# Shaping a minibinder against a hemerythrin-like protein

The target is a hemerythrin-like metal-binding protein from Rhizomicrobium, possibly just one domain of it.

Target sequence: MAYMEWNTALKVGIAIFDDEHKKLIAVINRLHEALQAGCGQADLLREVDHLIDYTAMHFRHEEMYFDDWSYPAAKPHCASHAALYGKMCGFRHAITSSNGSGFHGLRATEEMLKFLKSWWFDHILIEDQAYGTYLMNKGVR

Starting design: GREEHEREMKEFLSKLDPEIGQRITKALNSEKVREIYEALGIPGMTYDDYRYSQFQKIKRTVLADQ

This is the structural model for those sequences.
């Protein structure tokens, strides 16, 4: 079973972002698989960097829509994005700061995965749903 | 009103996978919902109405997919 499962409750109603959310979940699962497979620190960091890069691209994409459509709750939404990005960088730093100890890197990766699974579920369900409703009312599909 | 909204939400969410239902309940009760409501500034809409509308959207997407 996948570490994080897509659930239809997460559908926001804007096709491109529903697709990007599914891909994000897949990238989180890929990091989890690397952790479970006992991959070395370099391999874990490659997956972590892929996840950070994908998340940043996804956030930029959403924020372009907020600007293009004058989404009224854009400011608090962008603040949530900046906070998550900072948190992910903190996790990456913790993983690289393990002083070569695989135990600390594994624990930091586990903590990152637990945090992201919960954070993304809540963020999509509440914050992204709000922009989905707004955009659909503007005719965006 | 609010009591009927809460009853309907509890009844529907209890039918889902327990982990999912609990997470949706927690999210709908979060301070983030109020923050968004205030930022949207929808004329004539109360916080309870907004929160209930978010629940109804979730319910529709779940039911439509079945």
């Amino acid at each position: 079973m996948a570490y994080m499962e897509w659930n239809t409750a997460l559908k926001v109603g804007i096709a491109i972002f529903d697709d990007e959310h599914k891909k994000l979940i897949a990238v989180i699962n890929r990091l989890h698989e690397a952790l479970q497979a006992g991959c070395g620190q370099a391999d874990l960091l490659r997956e972590v960097d892929h996840l950070i890069d994908y998340t940043a691209m996804h956030f930029r994409h959403e924020e372009m829509y907020f600007d293009d459509w004058s989404y009224p709750a854009a400011k608090p939404h962008c603040a949530s994005h900046a906070a998550l990005y900072g948190k992910m960088c903190g996790f990456r730093h913790a993983i690289t700061s393990s002083n070569g100890s695989g135990f600390h890197g594994l624990r930091a990766t586990e903590e990152m995965l637990k945090f992201l699974k919960s954070w993304w579920f809540d963020h999509i369900l509440i914050e992204d749903q709000a922009y989905g409703t707004y955009l659909m009312n503007k005719g965006v599909r | 009103g609010r009591e009927e909204h809460e009853r309907e939400m509890k009844e529907f969410l209890s039918k889902l996978d327990p982990e999912i239902g609990q997470r949706i309940t927690k999210a709908l009760n979060s301070e983030k919902v109020r923050e968004i409501y205030e930022a949207l500034g929808i004329p004539g809409m109360t916080y309870d109405d907004y929160r209930y509308s978010q629940f109804q959207k979730i319910k529709r997407t779940v039911l439509a997919d079945q």

The 66-residue binder meets the target with three helices. Helix 2 lies along the target's F121, L125 and I126, helix 3 runs from I126 toward A73, and helix 4 reaches T8, A9, Q129 and T133. None of these binders has been made or tested, so all structures and binding effects are predictions. Changes always name binder residues.

## Polar contacts and the A9 patch

Is K57D predicted to harm or help the complex? Neither. In helix 4, aspartate gives up lysine's hydrogen bonds to the target's V12 and Q129 but keeps one to T133. The binder's Q54 gains a bond to the target's I126 backbone, perhaps compensating.

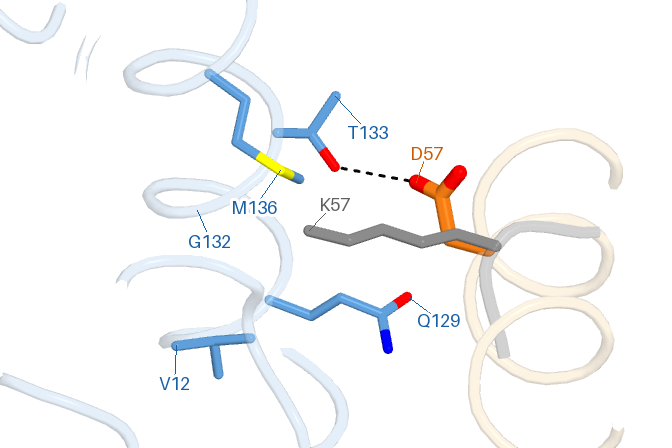
K57D near the target's V12, Q129 and T133, with the old side chain gray, the new one orange and target residues blue. In every panel, a dashed line is a polar contact in that particular model; a bond that most other predictions lack is treated as absent in the text.

How does R23K change predicted affinity? It probably leaves it unchanged. This helix 2 position still touches the target's F121. Losing the hydrogen bond to S118's backbone and approaching the similarly positive K117 seem to cost little.

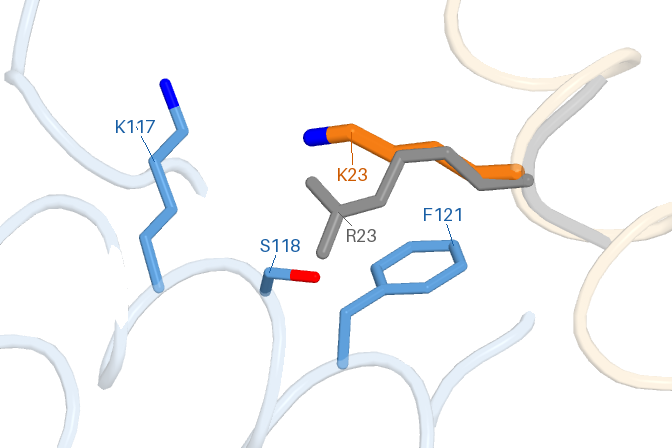
R23K beside the target's K117, S118 and F121.

Is modelled binding worse or better with E19A? Neither. In this design, neither glutamate nor alanine at this helix 2 position keeps a lasting hold on the target.

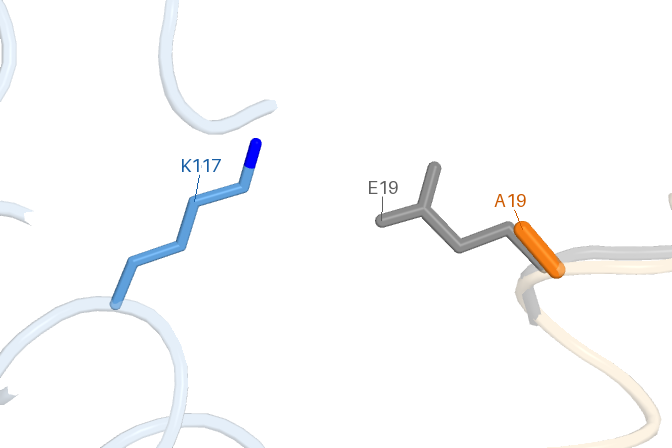
E19A with the target's K117.

How is predicted binding affected by I58V? Negatively. Isoleucine in helix 4 spans the target's A9 and L125, while valine reaches only L125, suggesting that the extra carbon fills useful space. The starting design remains the best design so far.

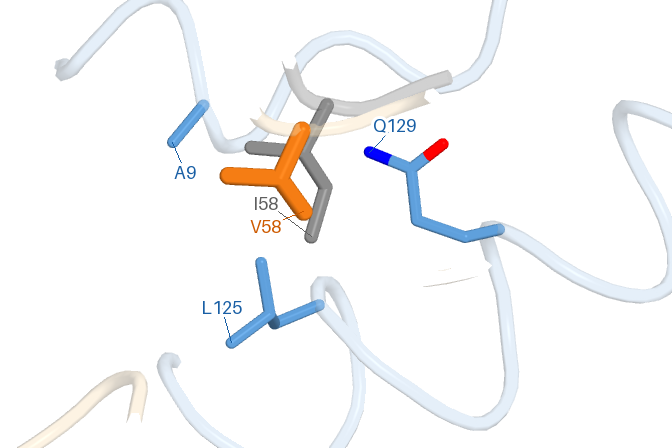
I58V among the target's A9, L125 and Q129.

## Along helices 2 and 3

Is R23E+A39E predicted to improve on the best design so far? Yes, and both changes are carried forward. E23 stays against the target's F121, though close to the negative D122, and helix 3's E39 extends from the target's A73 to P76. Salt bridges also appear, joining the binder's E19 to K117 and its K26 to D122. This candidate alone cannot divide the credit.

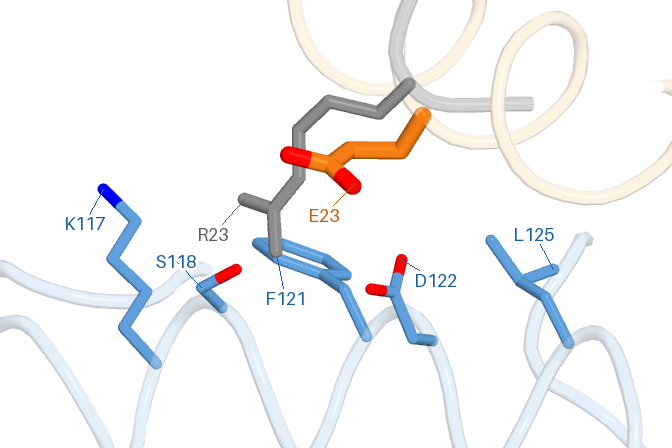
R23E near the target's K117, F121 and D122.

Is the E23R candidate expected to bind less or more avidly? Far less avidly, so E23 stays. Arginine hydrogen-bonds to the target's S118 and pairs with D122, yet the binder's E19, K26 and K32 lose their salt bridges. A positive charge here may compete with K26 and repel the target's K117, outweighing its own contacts.

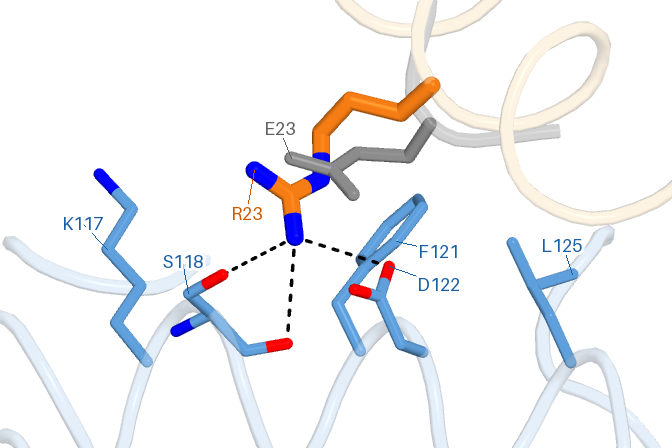
E23R near the target's K117, S118 and D122.

Is K32V+E39Q harmful or helpful to the modelled complex? Very harmful. These helix 3 changes remove the lysine that pairs with the target's E127 and neutralize the glutamate beside A73 and P76. The candidate cannot be placed reliably on the target, so its contacts are unknown and neither change can be singled out.

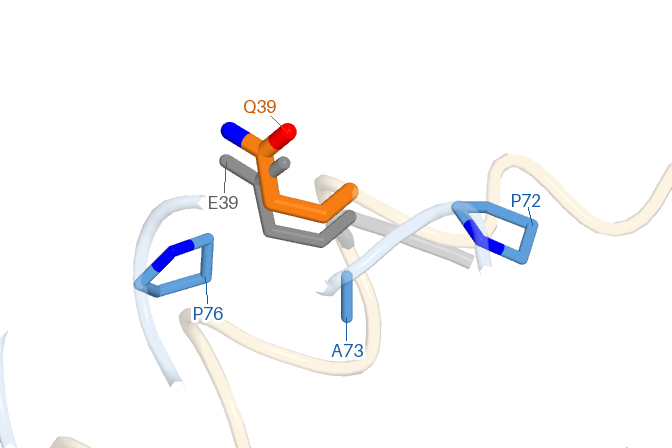
E39Q with the target's P72, A73 and P76.

How does V33F change computed affinity? It probably raises it, making this the best design so far. Valine in helix 3 only grazes the target's I126, whereas phenylalanine rests against it, plausibly burying more nonpolar surface. The binder's I36 loses touch with I126 and A130, while its Q54 gains a hydrogen bond to the target's Q129 backbone.

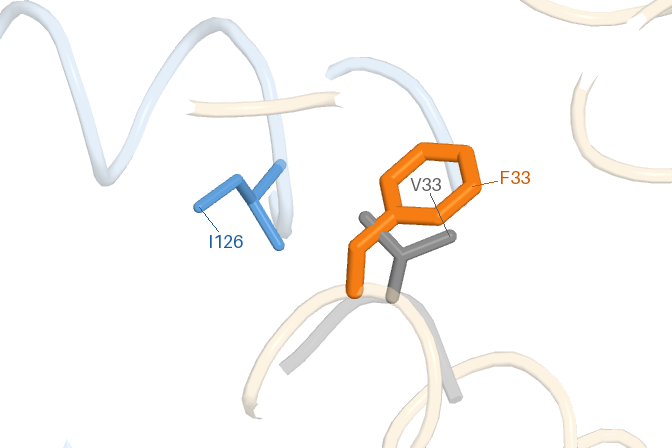
V33F beside the target's I126.

Is predicted binding worse or better with E19W+A27L? Much worse. Tryptophan touches the target's N7 and F121 but cannot form the salt bridge to K117, and leucine meets the same L125 and I126 as alanine. The binder's I20 and E23 both leave F121, so added bulk at either position may displace helix 2.

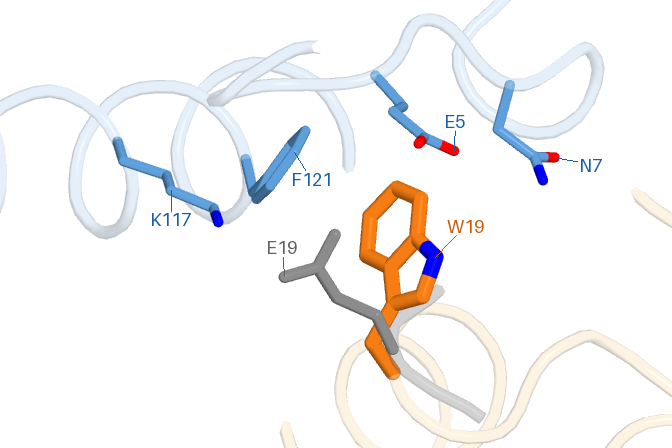
E19W near the target's N7, K117 and F121.

## The polar face of helix 4

How is modelled binding affected by Q54F? It isn't, really. Phenylalanine trades hydrogen bonds to the target's Q129 backbone and T133 for a snug contact with Q129. The binder's K57 picks up a bond to T133, which may even things out.

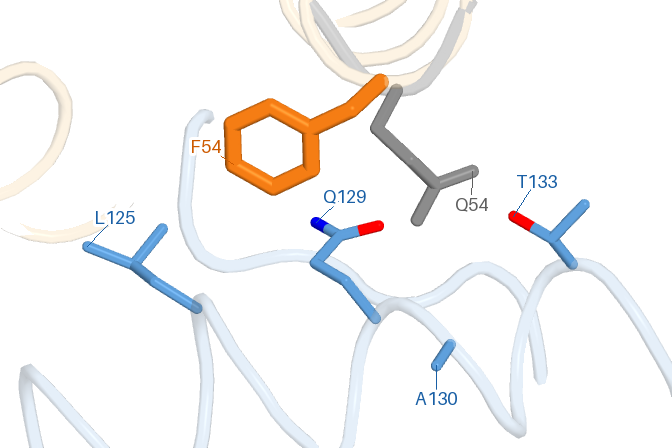
Q54F near the target's Q129 and T133.

Is T61D a predicted improvement? No, it is roughly equal. Threonine sits against the target's T8 and K11, while aspartate only brushes them and forms no salt bridge with K11. These contacts appear dispensable, and the V33F design remains the best design so far.

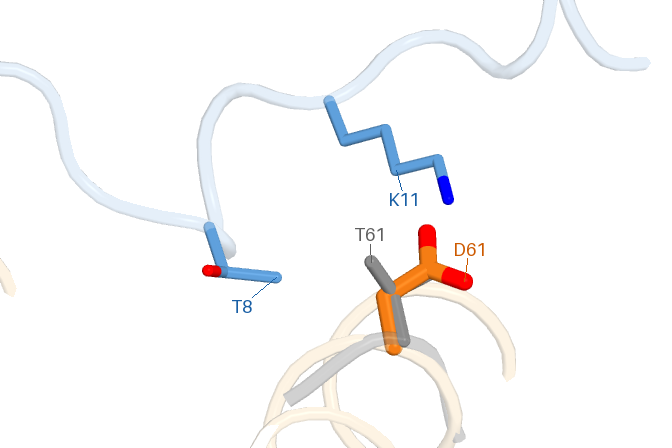
T61D with the target's T8 and K11.

## Around the target's F121 and I126

Is K26E+K32Y expected to bind less or more avidly? Far less avidly. E26 loses the salt bridge to the target's D122. Y32 still touches I126 and hydrogen-bonds to E127, but gives up the salt bridge there and the bond to S80. Both changes remove positive charge opposite acidic residues, a likely cost that cannot be split between them.

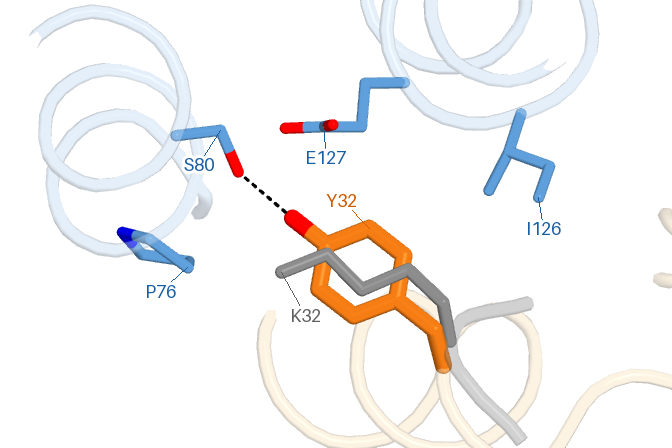
K32Y among the target's S80, I126 and E127.

Is I20K+T61L predicted to harm or help the complex? It harms it greatly. Isoleucine in helix 2 nestles against the target's N7, L10 and F121, but lysine keeps only N7, and the binder's E19 loses its salt bridge. L61 retains the target's K11 but not T8. A charge at the greasy L10 and F121 patch is a plausible culprit, though the changes come together.

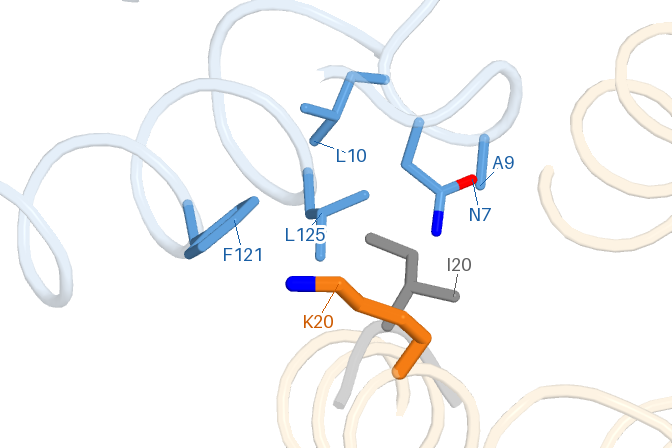
I20K near the target's N7, L10 and F121.

How does E23Y+I24V change predicted affinity? It probably leaves it unchanged. Tyrosine lies across the target's S118, F121 and D122 without glutamate's charge repulsion, and valine keeps isoleucine's contact with L125. The binder's E19 slips off F121, perhaps offsetting any gain.

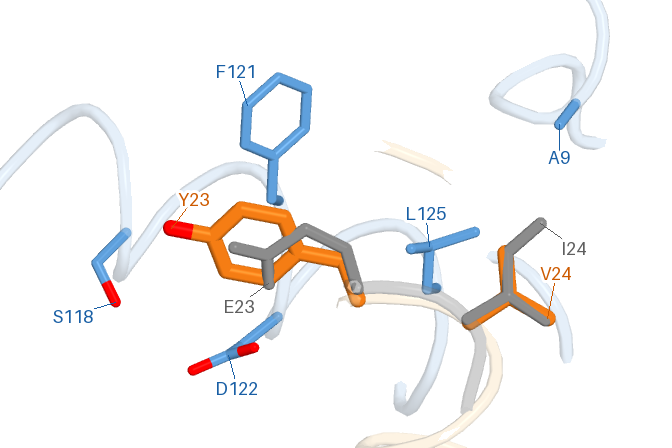
E23Y+I24V with the target's S118, F121, D122 and L125.

Is computed binding worse or better with I20V? Worse. Valine, like lysine, touches the target's N7 but misses L10 and F121. Since it carries no charge, this suggests that position 20 needs enough nonpolar reach to cover that patch.

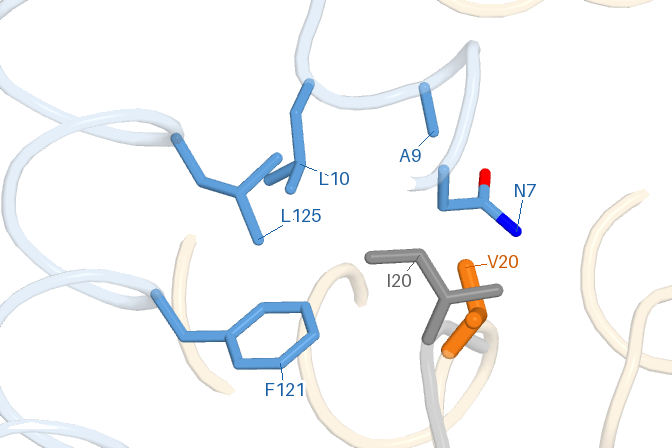
I20V near the target's N7, L10 and F121.

How is predicted binding affected by E23Y alone? Hardly at all. The ring meets the target's S118 and F121, and the binder's E19 again leaves F121. Position 23 thus seems not to require a negative charge, and the similar result with I24V included suggests that change is tolerated too. Neither is kept.

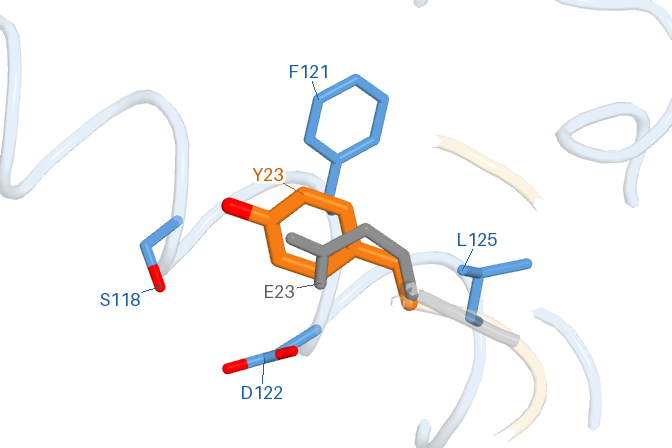
E23Y beside the target's S118, F121 and D122.

Is K32R+F33P predicted to improve on the best design so far? No, it is a large step backward. Arginine preserves the bonds to the target's S80 and E127, and proline still touches I126, but the binder's Q54 loses its hydrogen bonds to Q129 and T133. Proline lacks a backbone NH and may distort helix 3, although its effect is not isolated.

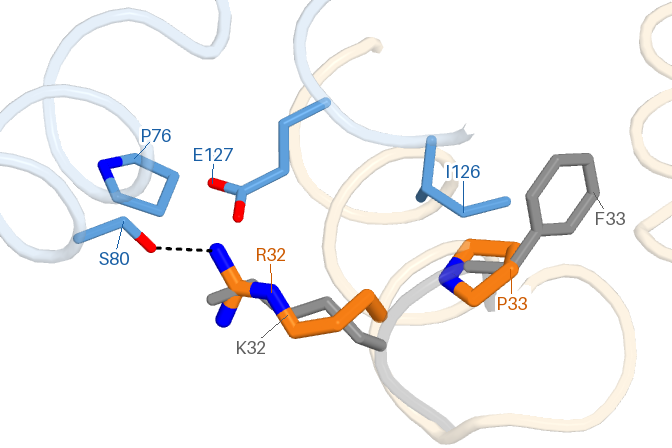
K32R+F33P among the target's S80, I126 and E127.

## The whole interface

The best design overall carries R23E+V33F+A39E. It is predicted to bind far better than the starting design, with a confidently modelled interface.

Final design: GREEHEREMKEFLSKLDPEIGQEITKALNSEKFREIYEELGIPGMTYDDYRYSQFQKIKRTVLADQ

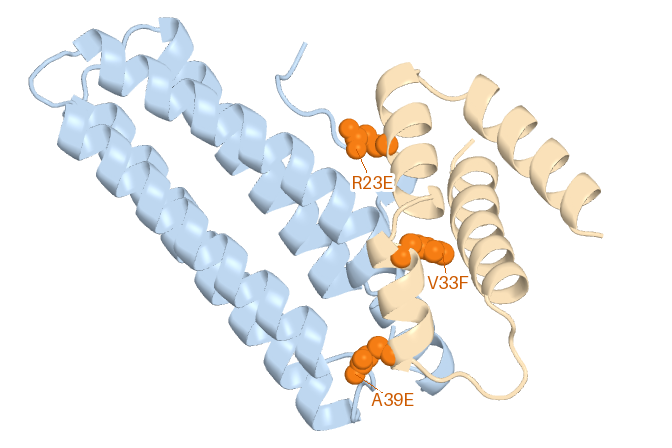
The final complex, with the target pale blue, the binder pale orange and side chains that differ from the start as orange spheres.

The predictions favor nonpolar side chains large enough to reach the target's hydrophobic patches: the binder's I20 against L10 and F121, F33 against I126, and I58 against A9. Valine does less well at all three positions.

Around those anchors, they favor complementary charges, with the binder's E19 facing K117, K26 facing D122 and K32 facing E127, although the evidence comes mostly from paired changes and shifting contacts. Position 23 does well with glutamate or tyrosine against the target's F121. The binder's E39 is retained without its own benefit being established, while positions 54, 57 and 61 each tolerate the single change tried there.

The predictions argue against arginine at position 23 despite its extra bonds. More tentatively, they disfavor lysine at 20, added bulk at 19 and 27 together, loss of positive charge at 26 or 32, and proline within helix 3.